# A nanobody against the C-terminal RCK domain of TrkA

A phenylalanine on a β-strand offers a broad aromatic face at this site on the C-terminal RCK domain of TrkA, a potassium uptake protein from Escherichia coli O6:H1. Every structure and outcome described here was predicted by computation, and binding was never measured.

Target sequence: LQVVNFAEGKVSLAVVKAYYGGPLIGNALSTMREHMPHIDTRVAAIFRHDRPIRPQGSTIVEAGDEVFFIAASQHIRAVMSELQR

Starting nanobody: EVQLVESGGRLVRTGGSLRLSCAASGDLLGVVVVGWFRQAPGKEREVVAEIYDYDGSTWHADFVKGRFTISRDNAKNTVYLQMNSLKPEDTAVYYCAAFQIVTIRSLYKHWGQGTQVTVSS

A model of the two together, with the target as the first chain:
């Protein structure tokens, strides 16, 4: 599942694997806008060690996490590209 | 094992109001979207409204905008559909659906049994 659409195609859910040295690692979800100001997206779910973790503002992403994002469908490719850098 | 039970559907007059409930139980971790859908006789099931678990934001289809409102009560694990200004065209079976990420490769779609809404002239 790389992209799933909602809202009649206006909203998309996508997944990005967090990698060491990437923009997701080591920051709380609540600070995501400060660390990635060009990204208009929200974290919908996180999988760690094949188990879901409830995303909270205090949640710290670790290497290997699969992070599910929700974003406007027109921007989904840019969101995925920026988060996988 | 997500279980969804809809309730509240009944016969109402044109212009009336009705609130549907969708009670969720079971292992809800990974549920990312809950939505209301409807299916009128001879028509395909269509999405009515969605609520997104991560921030509580909502989306409503244009044909119900301004008349229907999806909401939730997290303490009760219950999602609602407030239906105002009802029209005969709103007559349908209304279904609750939950979309759950179960594995990194699987998004499971769970449906309730449906609740009948009938709007009389």
């Amino acid at each position: 599942l790389q992209v799933v659409n909602f809202a009649e195609g206006k909203v998309s859910l996508a997944v990005v694997k967090a990698y060491y040295g990437g923009p997701l690692i080591g920051n709380a979800l609540s600070t995501m806008r400060e660390h990635m100001p060009h990204i208009d997206t929200r974290v919908a779910a996180i999988f760690r060690h094949d188990r879901p973790i409830r995303p909270q503002g205090s949640t710290i992403v670790e290497a290997g996490d699969e992070v599910f994002f929700i974003a406007a469908s027109q921007h989904i490719r840019a969101v995925m590209s920026e988060l996988q850098r | 094992e997500v279980q969804l039970v809809e309730s509240g559907g009944r016969l109402v007059r044109t212009g009336g109001s009705l609130r549907l409930s969708c009670a969720a139980s079971g292992d809800l971790l990974g549920v990312v979207v809950v939505g209301w859908f409807r299916q009128a006789p001879g028509k395909e099931r269509e999405v009515v409204a969605e609520i997104y678990d991560y921030d509580g934001s909502t989306w409503h289809a244009d044909f119900v905008k301004g008349r229907f409102t999806i909401s939730r009560d997290n303490a009760k694990n219950t999602v609602y559909l407030q239906m105002n200004s009802l029209k005969p065209e709103d007559t349908a079976v209304y279904y609750c659906a939950a979309f759950q990420i179960v594995t990194i490769r699987s998004l499971y779609k769970h449906w309730g049994q449906g609740t009948q809404v009938t709007v009389s002239s």

Residues are numbered sequentially along each chain, not by an antibody scheme. In the starting model, that phenylalanine, target F6, was surrounded by binder V33, E50, F99 and L107. Elsewhere, the binder's CDR3 loop covered target F47 and F68, while CDR2 reached target R42 and I70. Every swap was made in the binder, on the running best, which was initially the starting nanobody.

## 1. W59→M and R105→W

With W59→M and R105→W, predicted binding came out weaker than for the running best. Binder W59, in CDR2, had rested against target loop residues A7 and E8, whereas binder R105, in CDR3, only grazed target L1. The variant could not be placed reliably, and neither swap could be blamed alone.

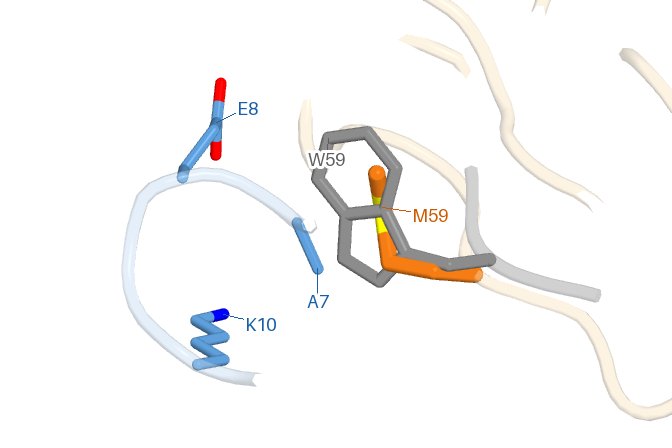
W59→M beside target A7, E8 and K10, with the old side chain gray, the new one orange and target residues blue. In every panel, a dashed line is a polar contact in that particular model; the description keeps to bonds found in a majority of the models.

## 2. Y54→D

The modelled interaction between the target and the Y54→D variant was essentially unaffected. The CDR2 tyrosine had lain against target R42 and I70. Aspartate lost I70 but formed a salt bridge with R42, which also gained a hydrogen bond from binder S57. Polar gains plausibly offset the lost packing, and the swap was not kept.

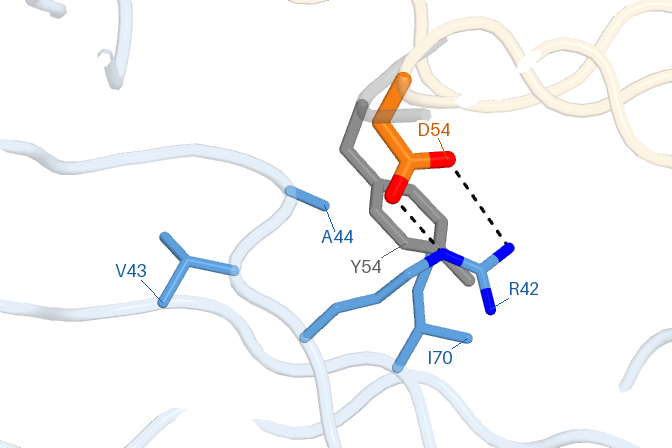
Y54→D beside target R42, V43, A44 and I70.

## 3. W59→V

Introducing W59→V brought a decline in predicted binding. No dependable pose emerged, but a short, branched valine probably could not cover target A7 and E8 as the broad indole had.

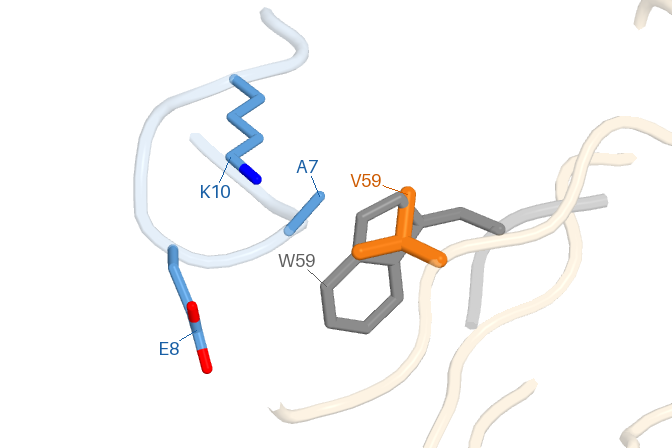
W59→V beside target A7, E8 and K10.

## 4. V33→I and F99→L

The call for V33→I with F99→L was that predicted binding went down. Binder V33 in CDR1 and F99 in CDR3 had both touched target F6. The swaps preserved hydrophobicity, suggesting that shape mattered here, although the variant's placement was too uncertain to show how.

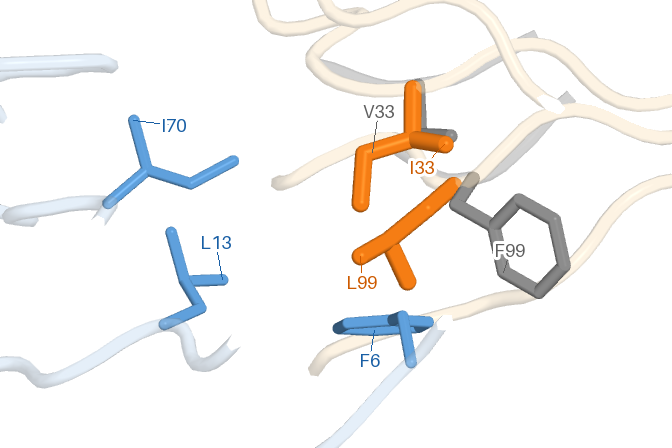
V33→I and F99→L beside target F6, L13 and I70.

## 5. E50→L and W59→M

Grafting E50→L and W59→M onto the running best greatly loosened its predicted grip. Binder E50, in CDR2, had leaned on target F6 and hydrogen-bonded to the backbone of target A7. A leucine side chain cannot make that bond, which may have compounded the loss of tryptophan, but no reliable pose was available to check.

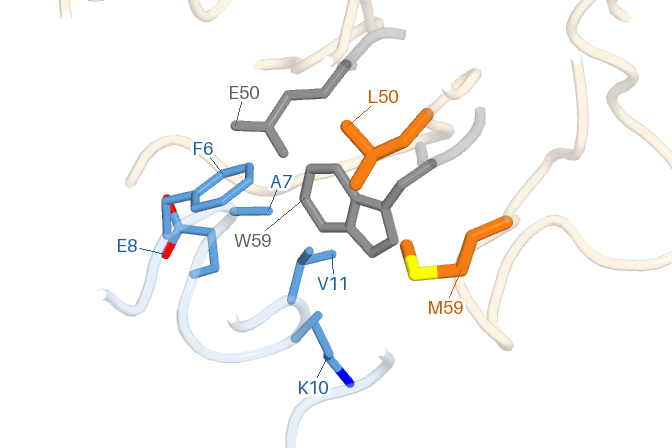
E50→L and W59→M beside target F6, A7 and E8.

## 6. Y52→F and I104→P

With Y52→F and I104→P, computed binding came out stronger than for the running best. Binder Y52, in CDR2, had only skimmed the target, whereas phenylalanine settled against target F6 and V11. Shedding the hydroxyl may have suited this nonpolar patch. In CDR3, proline retained isoleucine's contacts with target F47 and E66 and perhaps stiffened the loop. Neither swap was tested alone, and both passed into the new running best.

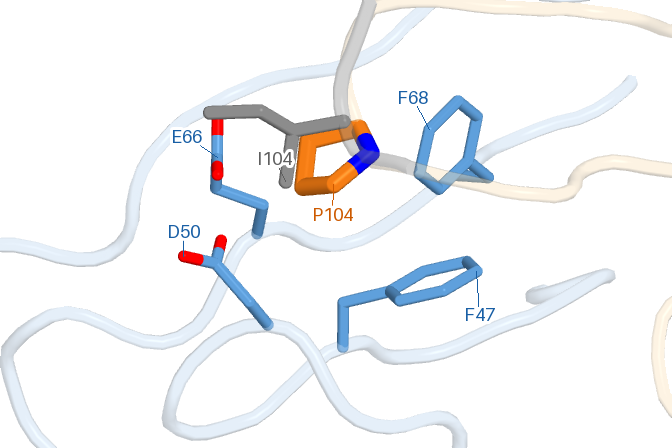
I104→P beside target F47, D50, E66 and F68.

## 7. E50→D and S106→H

The predicted interaction between the target and the E50→D, S106→H variant suffered badly. Aspartate kept the hydrogen bond to the target A7 backbone but, being a methylene shorter, no longer met target F6. Binder S106 had brushed target L1, and histidine found no lasting contact. Lost packing on F6 was a plausible cause, though not an isolated one; a new contact between binder F52 and target I70 did not compensate.

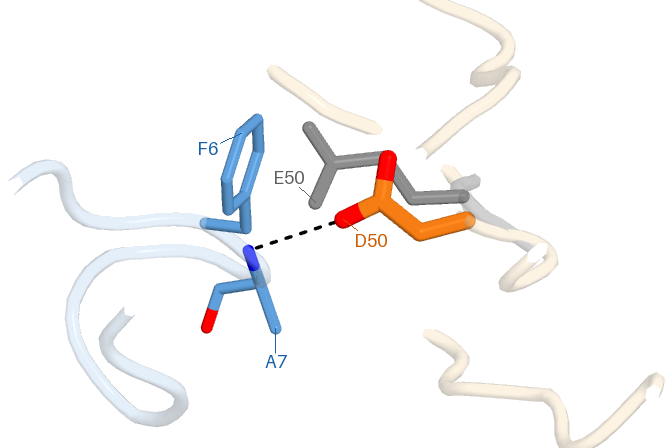
E50→D beside target F6 and A7.

## 8. P104→E

Introducing P104→E produced a decline in modelled binding. Glutamate still lay against target F47 and E66, but brought its negative charge close to target D50 and E66. Repulsion was the likely cost, and binder I101 also lost a contact it had been making with target L13.

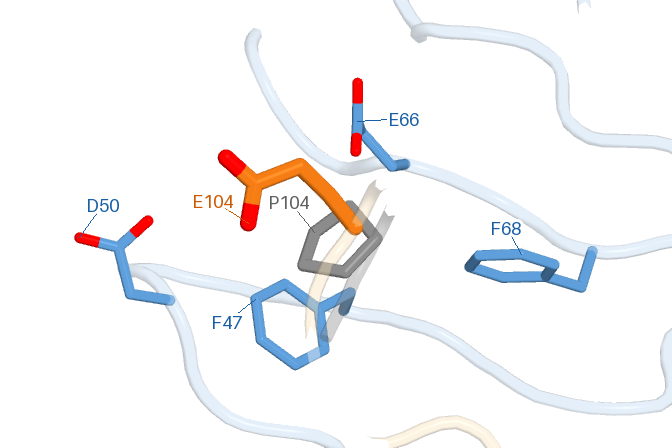
P104→E beside target F47, D50, E66 and F68.

## 9. Y54→S and I101→T

For Y54→S with I101→T, predicted binding was about flat. Serine gave up tyrosine's packing for a hydrogen bond to target R42, and threonine kept target F47 and F68 but lost L13. Meanwhile, binder D55 formed a salt bridge with target R42, and binder V32 met target A44. Gains and losses apparently balanced, and the running best stood.

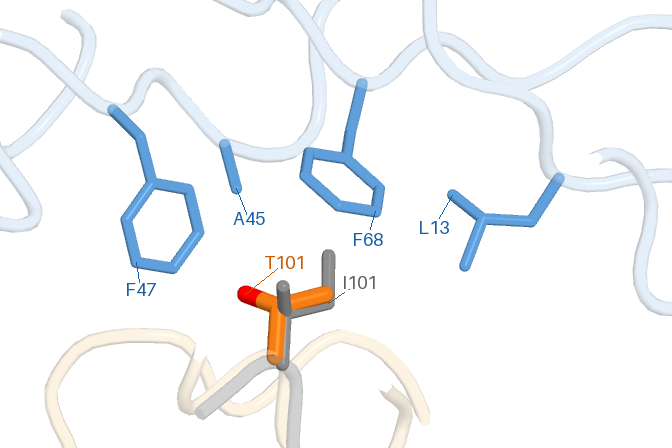
I101→T beside target L13, A45, F47 and F68.

## 10. F99→L and V102→S

Adding F99→L and V102→S to the running best sharply loosened its modelled grip. Binder F99 had pressed against target F6, while binder V102 made only glancing contact with target F47. That made the missing ring the likelier cause, although the variant had no trustworthy pose.

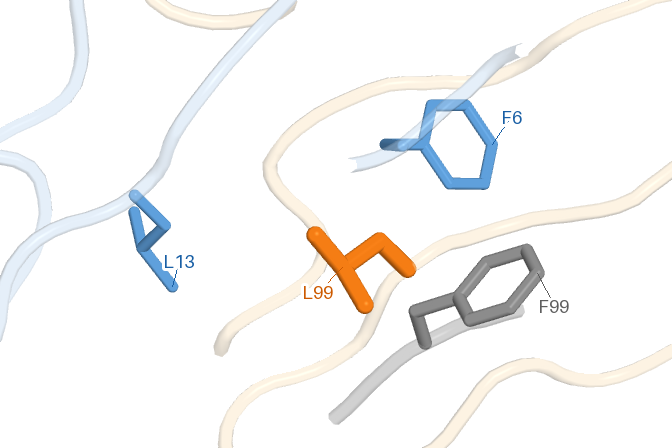
F99→L beside target F6 and L13.

## 11. R105→Y

With R105→Y, expected binding came out about equal to the running best. Arginine had hardly reached target L1, and tyrosine merely brushed target L1 and E66. The position seemed peripheral, and the swap was not carried forward.

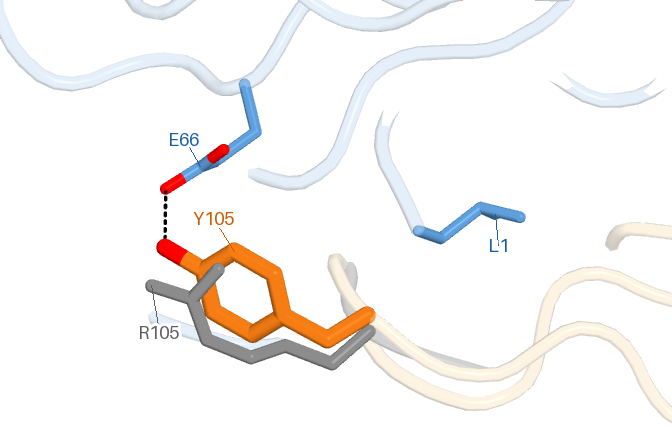
R105→Y beside target L1 and E66.

## 12. E50→W and P104→N

The computed interaction between the target and the E50→W, P104→N variant suffered severely. Tryptophan touched target F6 and A7 without the backbone hydrogen bond, and asparagine let go of target F47 and E66. The binder shifted: its F52 left target F6 and V11 for I70, and its W59 lost target E8. The bulky indole may have forced this rearrangement, though losing proline could also have contributed.

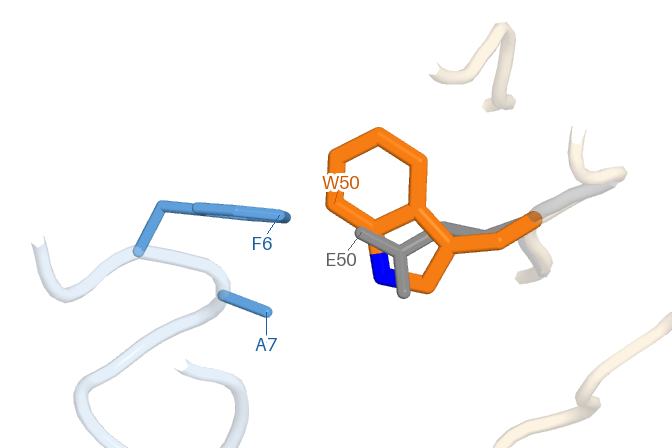
E50→W beside target F6 and A7, with the old binder superimposed on the new pose.

## 13. L29→V and F52→D

Introducing L29→V and F52→D gave a steep decline in predicted binding. In CDR1, the shorter valine kept target P52 but lost target R54. Aspartate exchanged the ring's contacts with target F6 and V11 for a salt bridge to target R42. The new charge pair apparently could not repay the combined loss of packing.

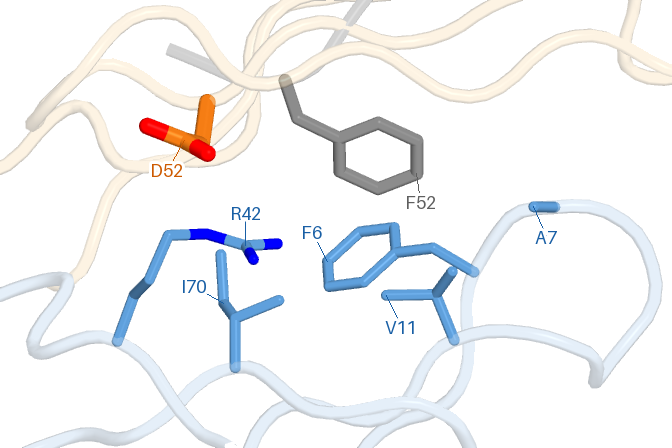
F52→D beside target F6, V11, R42 and I70.

## 14. F99→L

The call for F99→L alone was that predicted binding fell a long way. Leucine still touched target F6, and binder V32 gained target A44, so the contacts did not explain the drop. One inference was that F6 favored a flat aromatic partner, consistent with trials 4 and 10.

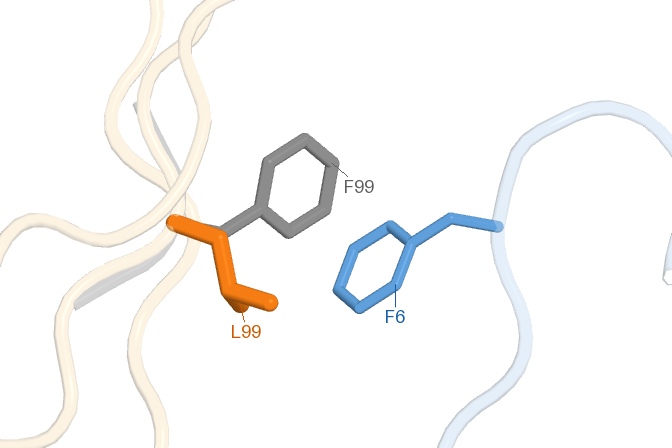
F99→L beside target F6.

## 15. Y54→V

Grafting Y54→V onto the running best improved its predicted grip. Valine retained target R42 and I70 and added target A44, while binder D55 formed a salt bridge with R42. Aspartate and serine at this position had also come with a salt bridge, but lost I70; a compact hydrophobic side chain seemed to allow both. Although binder D62 now lay near the like-charged target E8, this variant became the running best.

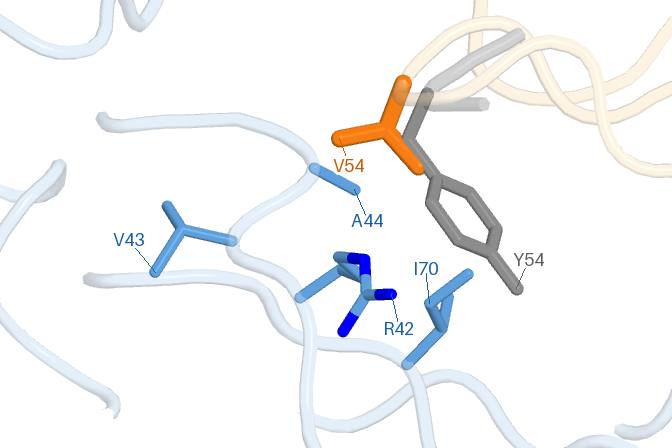
Y54→V beside target R42, V43, A44 and I70.

## 16. E50→N and R105→W

With E50→N and R105→W, modelled binding came out weaker than for the running best. Like aspartate, asparagine preserved the bond to the target A7 backbone but lost target F6. Tryptophan had no steady partner where arginine had grazed target L1 and E66. The shortened side chain was the likelier cause, though the swaps were not separated.

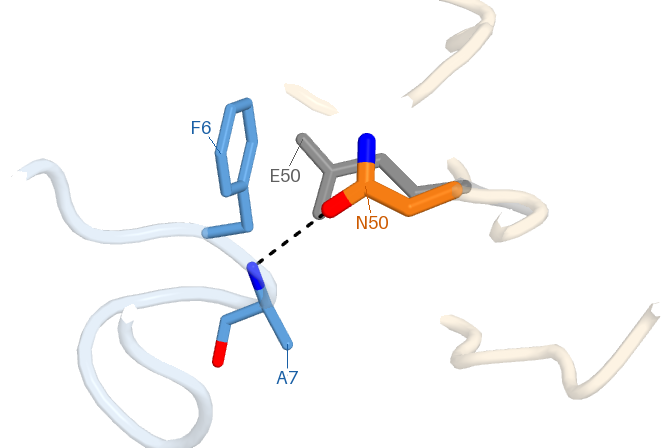
E50→N beside target F6 and A7.

## The overall best and what the target favors

The best design came from trial 15 and carried Y52→F, Y54→V and I104→P. Its predicted binding was far better than that of the start, with moderate confidence in the modelled interface.

Final nanobody: EVQLVESGGRLVRTGGSLRLSCAASGDLLGVVVVGWFRQAPGKEREVVAEIFDVDGSTWHADFVKGRFTISRDNAKNTVYLQMNSLKPEDTAVYYCAAFQIVTPRSLYKHWGQGTQVTVSS

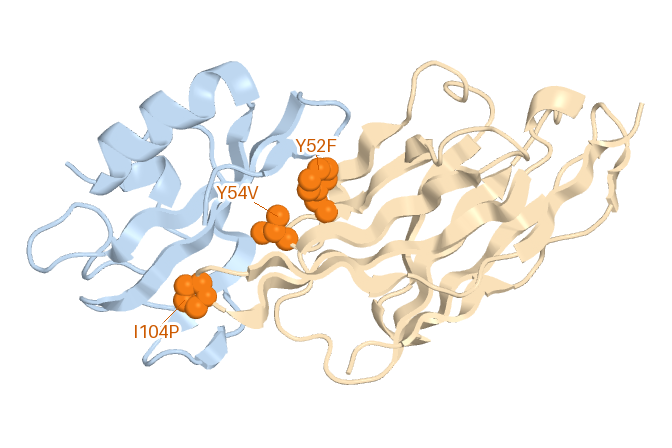
The final complex, with the target pale blue, the binder pale orange and side chains that differ from the start as orange spheres.

The predictions favored a binder that enclosed target F6, using phenylalanines at binder positions 52 and 99 and a glutamate at 50, long enough to touch the ring while bonding to the target A7 backbone. Around this core, they favored tryptophan at 59 over target A7 and E8, and a compact hydrophobe at 54, with binder D55 pairing with target R42. Nonpolar binder I101 and P104 covered target F47, and binder L29 reached target P52 and R54.

The predictions argued against leucine at binder position 99, a small side chain at 59, and negative charge at 104, beside target D50 and E66. Every variant that replaced binder E50 also fared worse, as did the one with aspartate at 52, although each carried a second swap. Salt bridges to target R42 appeared most useful when the surrounding nonpolar packing stayed intact.